# Mutating a minibinder against a gamma-glutamylcyclotransferase AIG2-like domain-containing protein

Target sequence: MMYFGYGSNLDWNDWKAYCERNGSTPDGLTEIEPAWVLGHNLKFHYHSTGRKGGAADVVPLNHYHATPGALFDLDEEGWRLMNMKEGTKGGYYEQKEVMVVRPNGEIITALTYVVCEDKIKPHYTQPTEEYAGLIQRGLLNRGLPDTGLAHSMNGTWEAPVIEHLFVYGTLMRGEVRHGELSPHIESIQDGSMHGVLYDLDHYPGIKTGEGLVYGELIKMNDVESCLNTMDSIEGFYGYGNKNSLYERTIVPVQTNQGVQWAWTYVYSGRLEDKTRIESGRWKMRSY

Starting binder: MTAYLEWFFDMVALSLGEKDKDGKYLKPGSPEFRKFVRSNVKENPQMYKGKESAVDKYLEEAKKR

Computed backbone of the complex, before any changes:
């Protein structure tokens, strides 16, 4: 099982220094890719004596919350050192299985570390500049937003980090269901994601792949309201629910102003017997 | 893999605020952008360990943009 890191372990020199102080190499930790933990936000409510200030936690919230970080492989020695660094035996951080989104939109189970309940303070624990800097640089060096870190430090830790939605089918401008999306739109622009588009007769489906799917990137005016409505329309009943018609996930979306991380819906069913739309454009499905 | 690296470096450059001498964000595929990519990989070797050939392939493809 992979490890999901959201804190100081996003900084290689911090990990390396820890390993070397303990007579070991840092080679037990191998970075895989950036990722997002589902249903959690970053929060500072634990004082670390070693950091001389607040240390990060990820805390469960709602299904429209997520926290950026990275996926890593750990060998046996790497897991031993990580458990030492996180103070697991001493009851500071504990392992937790979480759902994590990979850059292709695939949702997997990974292990992370969360603050043990009896170590949580009932108030904000300010991190040092140095500690917060490790997380910020780790995020920015991986093309991830630092807004969740900012929210965790300015009293708005519950704010959603991802405020964009990518649509590629019947919800687009000029399509039959757009009127259900339009009340939630703050702004809208053209965009694309990697994937393979299929014709499901009355609506499209996508799966992961090397192709391009063209659509529209929506900045939502109210993330909770928009996603609750869109989840109902798309038949999303929760992460890993086999009854969902579509799964909601996180993908990068290319626009003329750069790449944005966005929520999108991917088809849960079989696509092998469906017609591929080679253009990657729902509006061109007949050609 | 290669398609992911294409957008990954675009995201990294934007998040770090990388700009040319005129104050504009680096144009993907440009010589300045490719120089940024090489520098970023050199400065962060553990992020790219085991991905060296994929990065090389990305840089060769980026010359064509």

All structures and effects described here come from computation, and none from experiment.

## Q46K

Gln46, in a binder loop, rests against the target's Trp12. Is the Q46K variant predicted to hold onto the target as well as the starting design?

No, it holds on far less well, and the model cannot place it reliably. A positive charge may be unwelcome here, though there is no trustworthy structure to check. The starting design remains the incumbent, the best design so far.

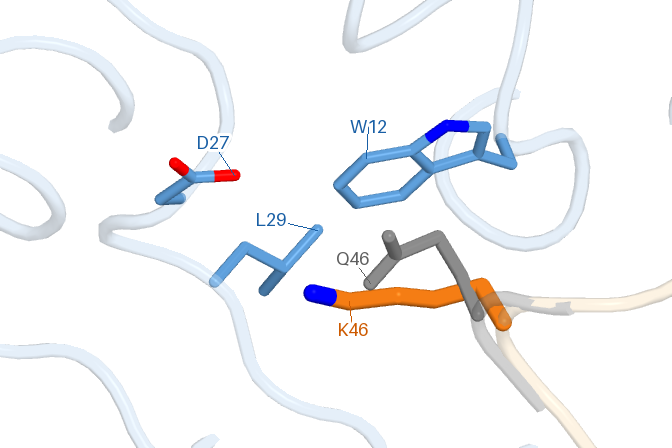
Q46K with target Trp12, Asp27 and Leu29, showing the old side chain in gray, the new one in orange and target residues in blue. These views use one predicted model apiece and draw its polar contacts as dashes; only those that persist from model to model count as bonds in the text.

## V12N and M47S

Val12, on the binder's first helix, and Met47, in a loop, both lie against target Asn141 and Arg142. Met47 also reaches Glu31. With V12N and M47S, is predicted binding tightened or loosened?

Loosened a great deal, by the look of it. No dependable binding geometry emerges. Both mutations replace a nonpolar side chain with a polar one at the same patch, which may undo its packing, but their effects cannot be separated.

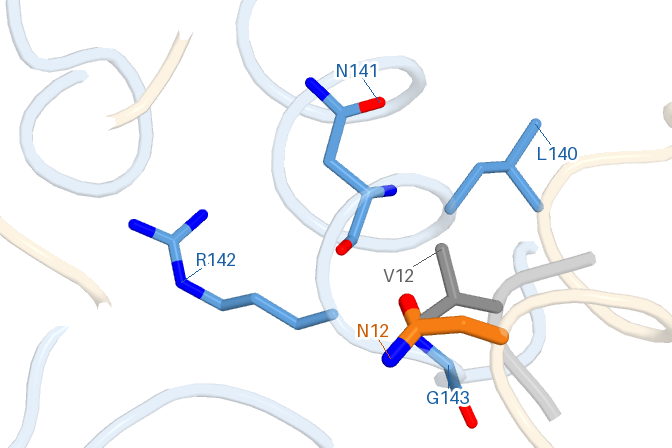
V12N with target Leu140, Asn141, Arg142 and Gly143.

## M47L

Binder Met47 spans the target's Glu31, Asn141 and Arg142. Does M47L improve predicted binding, or is it a liability?

Neither; it is about neutral, and the incumbent stays. Leu47 keeps Glu31 and Arg142 but gives up Asn141. Elsewhere, binder Ala3 loses its packing with target His194, and binder Trp7 with target Ser192. A nonpolar side chain of similar size seems an adequate substitute.

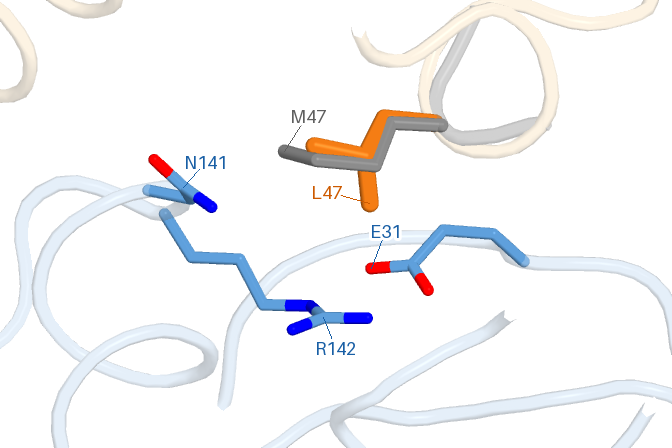
M47L with target Glu31, Asn141 and Arg142.

## W7L and V12Y

On the binder's first helix, Trp7 covers target Ser192, Met193, His194, Leu212, Pro252, Gln254 and Val259, while Val12 meets Asn141 and Arg142. True or false: would W7L with V12Y boost predicted affinity?

False; it falls steeply, and the variant's position on the target becomes uncertain. Tyrosine may crowd a space that fits valine, or leucine may suit Trp7's site poorly. This pair cannot tell us which.

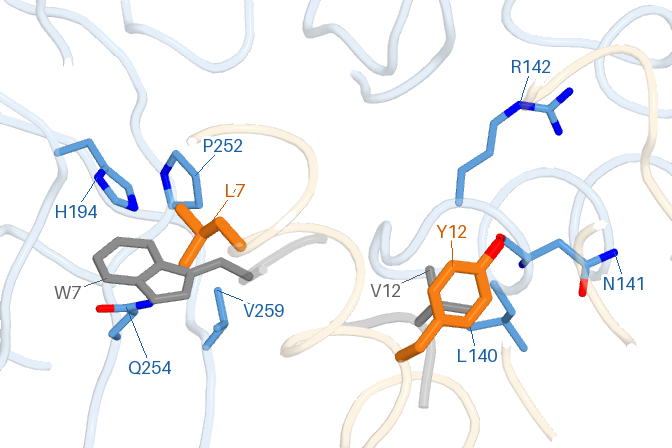
W7L and V12Y with target Leu140, Asn141, Arg142, His194, Pro252, Gln254 and Val259.

## D10S

Asp10, on the binder's first helix, only grazes target Gln254 and Val259. Can you say whether D10S raises predicted binding?

It does, and this variant becomes the incumbent. Ser10 just brushes Val259, and binder Ala3 stops packing against target His194, so the contacts do not explain the gain. Perhaps a small neutral group is easier to accommodate at the rim than a carboxylate, which needs water around it.

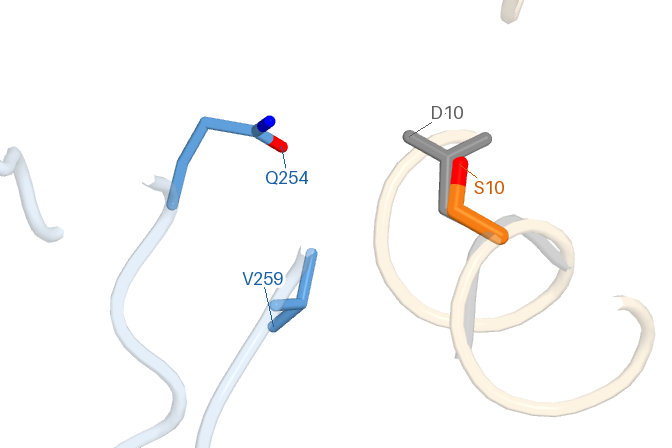
D10S with target Gln254 and Val259.

## M47W

The binder's flexible Met47 lies across target Glu31, Asn141 and Arg142. With M47W added to D10S, is the binder expected to hold on as well as before?

No, its predicted hold is much weaker, with no reliable placement. Since leucine is tolerated here, the likely trouble is the size and rigidity of tryptophan's ring.

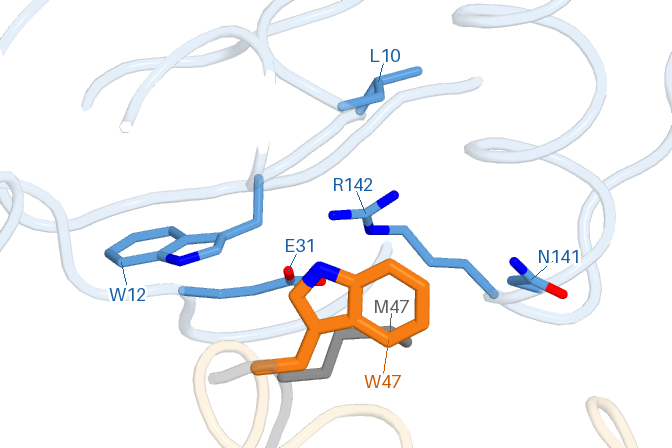
M47W with target Leu10, Trp12, Glu31, Asn141 and Arg142.

## M11W and V12L

Met11, on the binder's first helix, nestles among target Gly143, Pro252, Val259 and Trp261. Its neighbor Val12 touches Asn141 and Arg142. Do M11W and V12L tighten or loosen modelled binding?

They appear to loosen it sharply, leaving no credible arrangement of the complex. Both add bulk where the helix already meets the target, so crowding is plausible, although either mutation could be responsible.

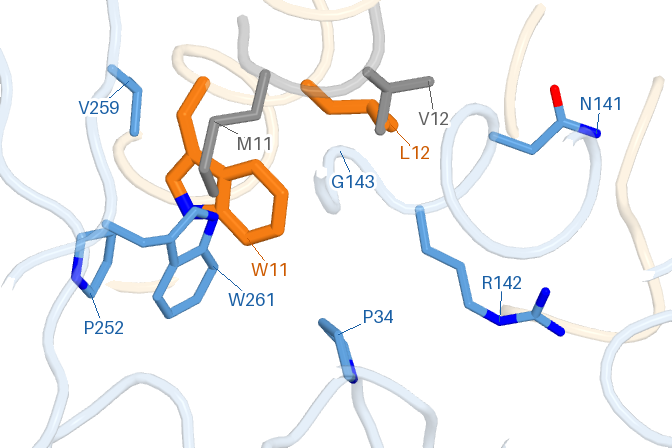
M11W and V12L with target Pro34, Asn141, Arg142, Gly143, Pro252, Val259 and Trp261.

## L16S

Leu16, on the binder's first helix, leans on Leu140 in a target helix. For predicted binding, is L16S an improvement or a liability?

It is a serious liability. Ser16 makes only glancing contact with Leu140 and Asn141. Two leucines shield each other from water, and the short, polar serine probably cannot replace that hydrophobic contact.

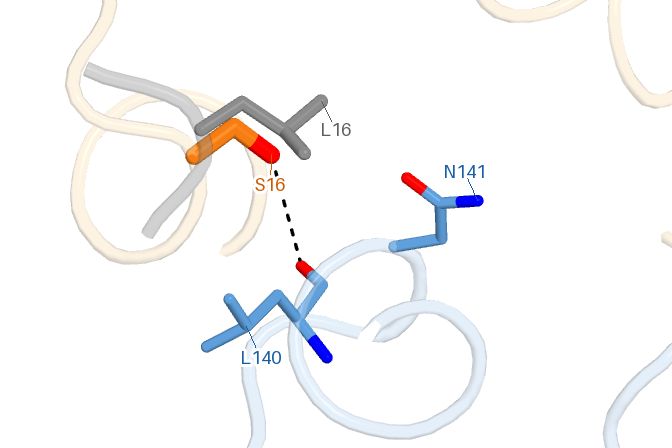
L16S with target Leu140 and Asn141.

## F8W and M47R

Phe8, on the binder's first helix, sits against target Pro34 and Arg142, and binder Met47 against Glu31, Asn141 and Arg142. True or false: would F8W with M47R raise computed affinity?

False; it drops a long way. Trp8 keeps the same partners. Arg47 forms a salt bridge with Glu31 and hydrogen bonds to Asn141, including its backbone, but brings its positive charge close to Arg142.

Elsewhere, binder Leu14 and Leu16 gain contact with target Gly258 and Asn141, respectively. Binder Tyr4 loses target Pro103, and binder Trp7 loses Leu212 and Val259. Charge repulsion or a helix nudged by the larger ring could outweigh the new bonds.

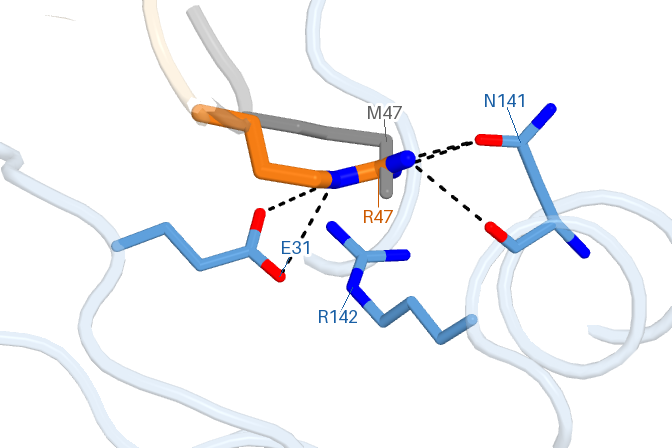
M47R with target Glu31, Asn141 and Arg142.

## K51F

Lys51, in a binder loop, hydrogen-bonds to the backbone of target Glu31 and Ile32, and also lies against Ile32. Does K51F raise predicted binding?

It doesn't; it lowers it greatly. Phe51 scarcely reaches Ile32. Binder Leu14 picks up target Gly258, while binder Trp7 loses Val259. A phenyl ring has no hydrogen-bond donor for the target strand's backbone, which probably accounts for the loss.

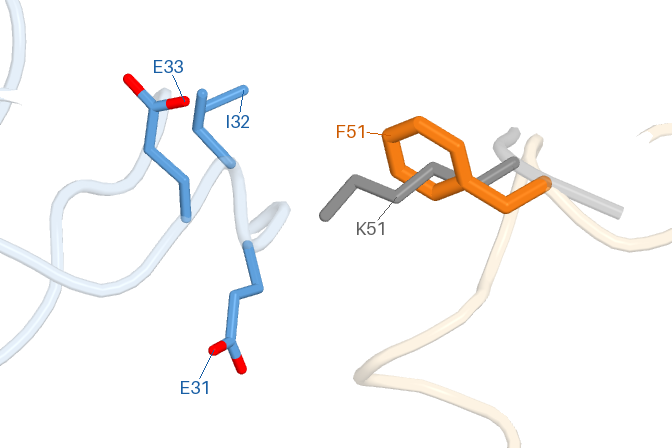
K51F with target Glu31, Ile32 and Glu33.

## F8K

The ring of binder Phe8 rests on target Pro34 and Arg142. Is the F8K variant modelled to hold on as well as the incumbent?

No, far less well. Lys8 finds no lasting partner, binder Trp7 loses target Val259, and binder Met11 loses Gly143. Aromatic rings sit well against proline and arginine, so lysine likely forfeits that packing and may also be repelled by Arg142.

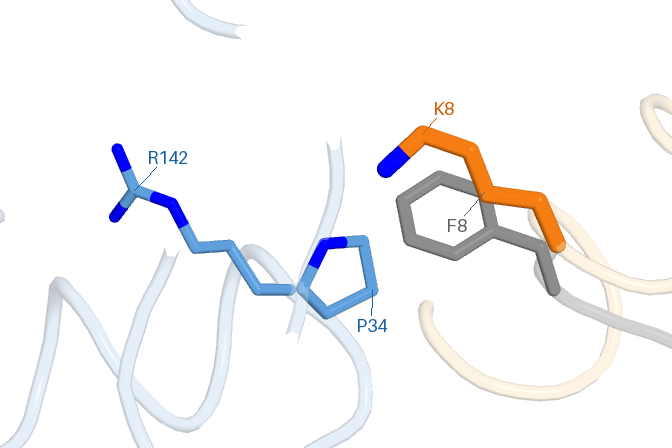
F8K with target Pro34 and Arg142.

## L14Q

Leu14, on the binder's first helix, has no consistent contact with the target. With L14Q, is predicted binding tightened or loosened?

Tightened, by the look of it, and L14Q joins D10S in the incumbent. Gln14 settles against target Gly258 and hydrogen-bonds to the backbone of Val259, although binder Trp7 loses its packing with Val259. The amide seems to help by reaching a backbone group that leucine's side chain cannot bond with.

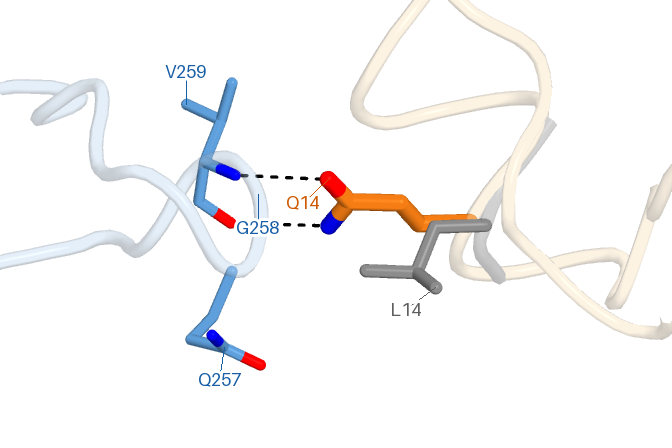
L14Q with target Gln257, Gly258 and Val259.

## M11L and Q14Y

Binder Met11 contacts target Gly143, Pro252, Val259 and Trp261, while binder Gln14 touches Gly258 and bonds to the Val259 backbone. Is combining M11L and Q14Y expected to improve binding, or is it a liability?

It is a predicted liability, and the incumbent stands. Leu11 loses Gly143 but keeps the rest. Tyr14 trades glutamine's contacts for a hydrogen bond to target Gln260. Leucine's shorter reach, the lost backbone bond, or both may be the cause.

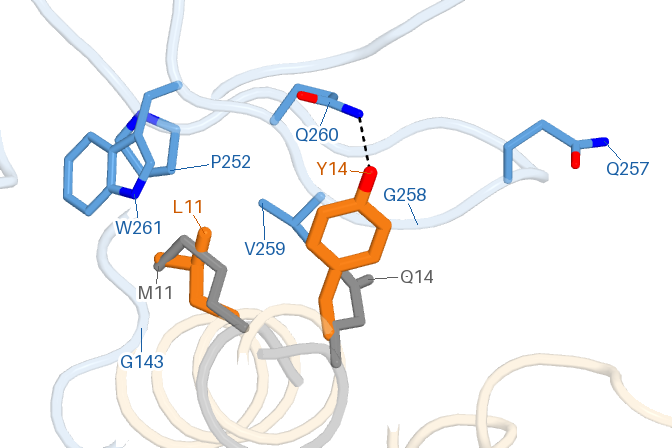
M11L and Q14Y with target Gly143, Pro252, Gln257, Gly258, Val259, Gln260 and Trp261.

## W7T and Q46H

Binder Trp7 now covers target Ser192, Met193, His194, Leu212, Pro252 and Gln254, and hydrogen-bonds to Gln254. Binder Gln46 rests on target Trp12. True or false: would W7T with Q46H boost predicted affinity?

True, it goes up, and both mutations enter the incumbent. Thr7 covers much less surface, but hydrogen-bonds to His194 and Gln254 and still touches Pro252. His46 stays against Trp12. A compact hydroxyl may suit the first site, and a ring may suit Trp12, but neither mutation can be credited alone.

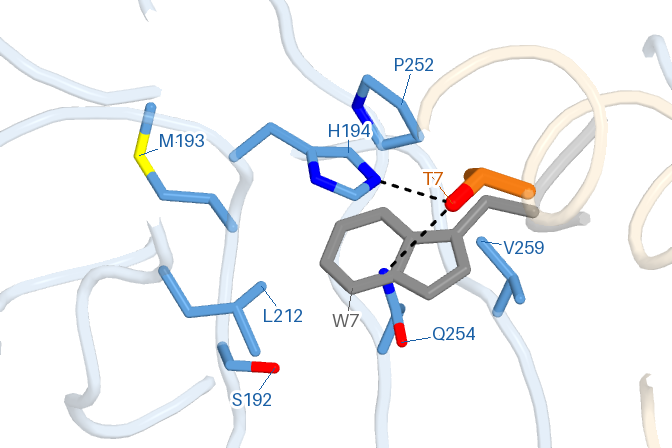
W7T with target Ser192, Met193, His194, Leu212, Pro252, Gln254 and Val259.

## A3T

Ala3, early in the binder's first helix, now only skims target His194. Can you say whether A3T raises computed binding?

It doesn't; binding is about flat, and the incumbent keeps alanine. Thr3 touches His194 just as lightly, so its added hydroxyl and methyl apparently find little to do.

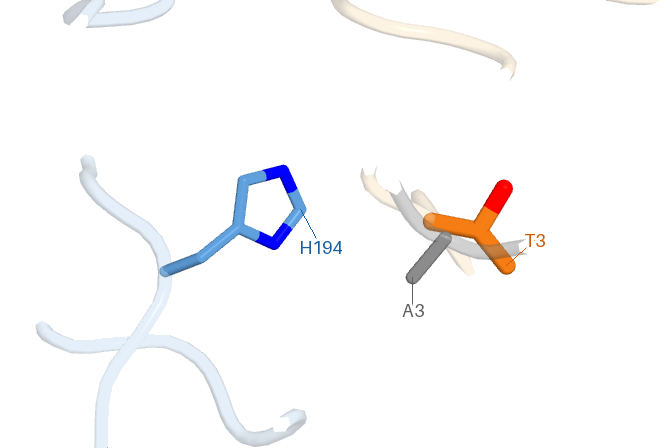
A3T with target His194.

## T2L

Thr2, at the start of the binder's first helix, has no regular partner on the target. Is the T2L variant predicted to hold on as well as before?

Yes, about as well, so the incumbent is unchanged. Leu2 makes no stable contact either, suggesting that this position lies outside the interface.

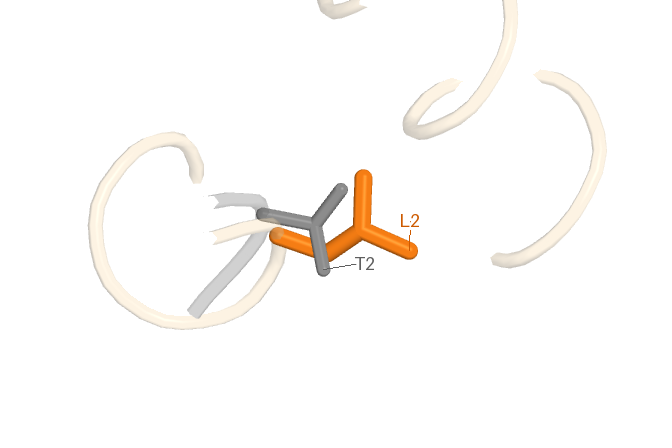
T2L, with no target residue close enough to be drawn.

## Y25F

Tyr25, in a binder loop, brushes target Gln257 and Gly258. Does Y25F tighten or loosen predicted binding?

Seemingly neither, and the incumbent keeps tyrosine. Phe25 retains only a faint contact with Gln257, so the hydroxyl probably contributes little.

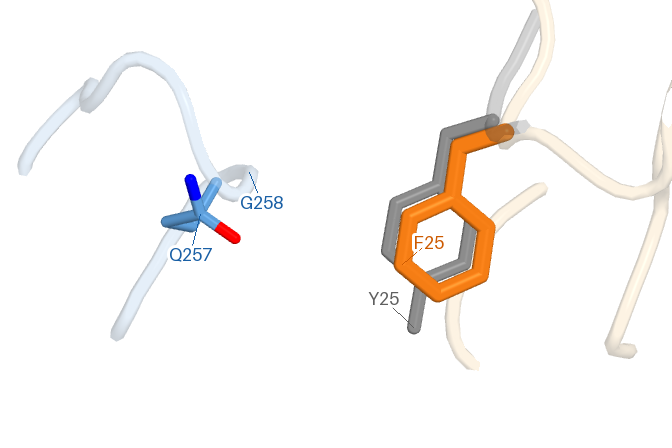
Y25F with target Gln257 and Gly258.

## The resulting design and what the target wants

The best design carries W7T, D10S, L14Q and Q46H. It is predicted to bind far better than the starting design, and its interface is modelled with confidence.

Final binder: MTAYLETFFSMVAQSLGEKDKDGKYLKPGSPEFRKFVRSNVKENPHMYKGKESAVDKYLEEAKKR

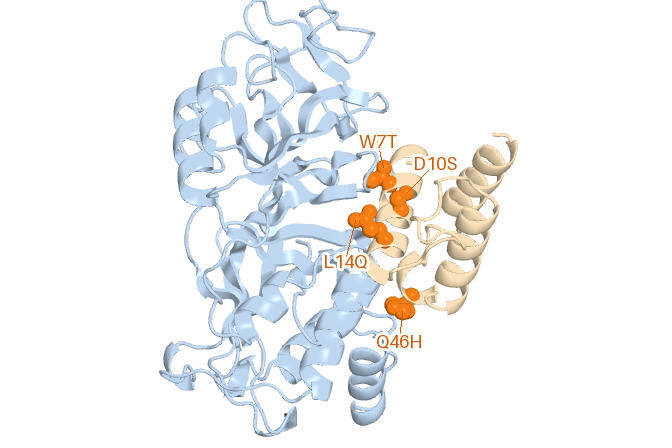
The whole final complex, with the target in pale blue, the binder in pale orange and side chains that differ from the start as orange spheres.

The predictions favor a closely fitting nonpolar face on the binder's first helix: aromatic Phe8 against target Pro34 and Arg142, and Leu16 against target Leu140. They also support keeping binder Met11 among target Gly143, Pro252, Val259 and Trp261, and binder Val12 beside target Asn141 and Arg142, though these two are only changed in paired mutations. Binder position 47 takes a medium-sized nonpolar side chain, methionine or leucine.

Around this face, the predictions favor hydrogen bonds to the target's backbone, from binder Gln14 to Val259 and binder Lys51 to Ile32. Binder Ser15, never mutated, adds a bond to the Leu140 backbone. Serine is preferred to aspartate at binder position 10. Thr7, bonding to target His194 and Gln254, and His46, against target Trp12, are favored as a pair.

The changes to avoid in the binder are lysine at 8 or 46, serine at 16, tryptophan at 47 and phenylalanine at 51. Extra bulk at 11 or 12 and arginine at 47 are also suspect. The substitutions tried at the peripheral positions 2, 3 and 25 make little predicted difference.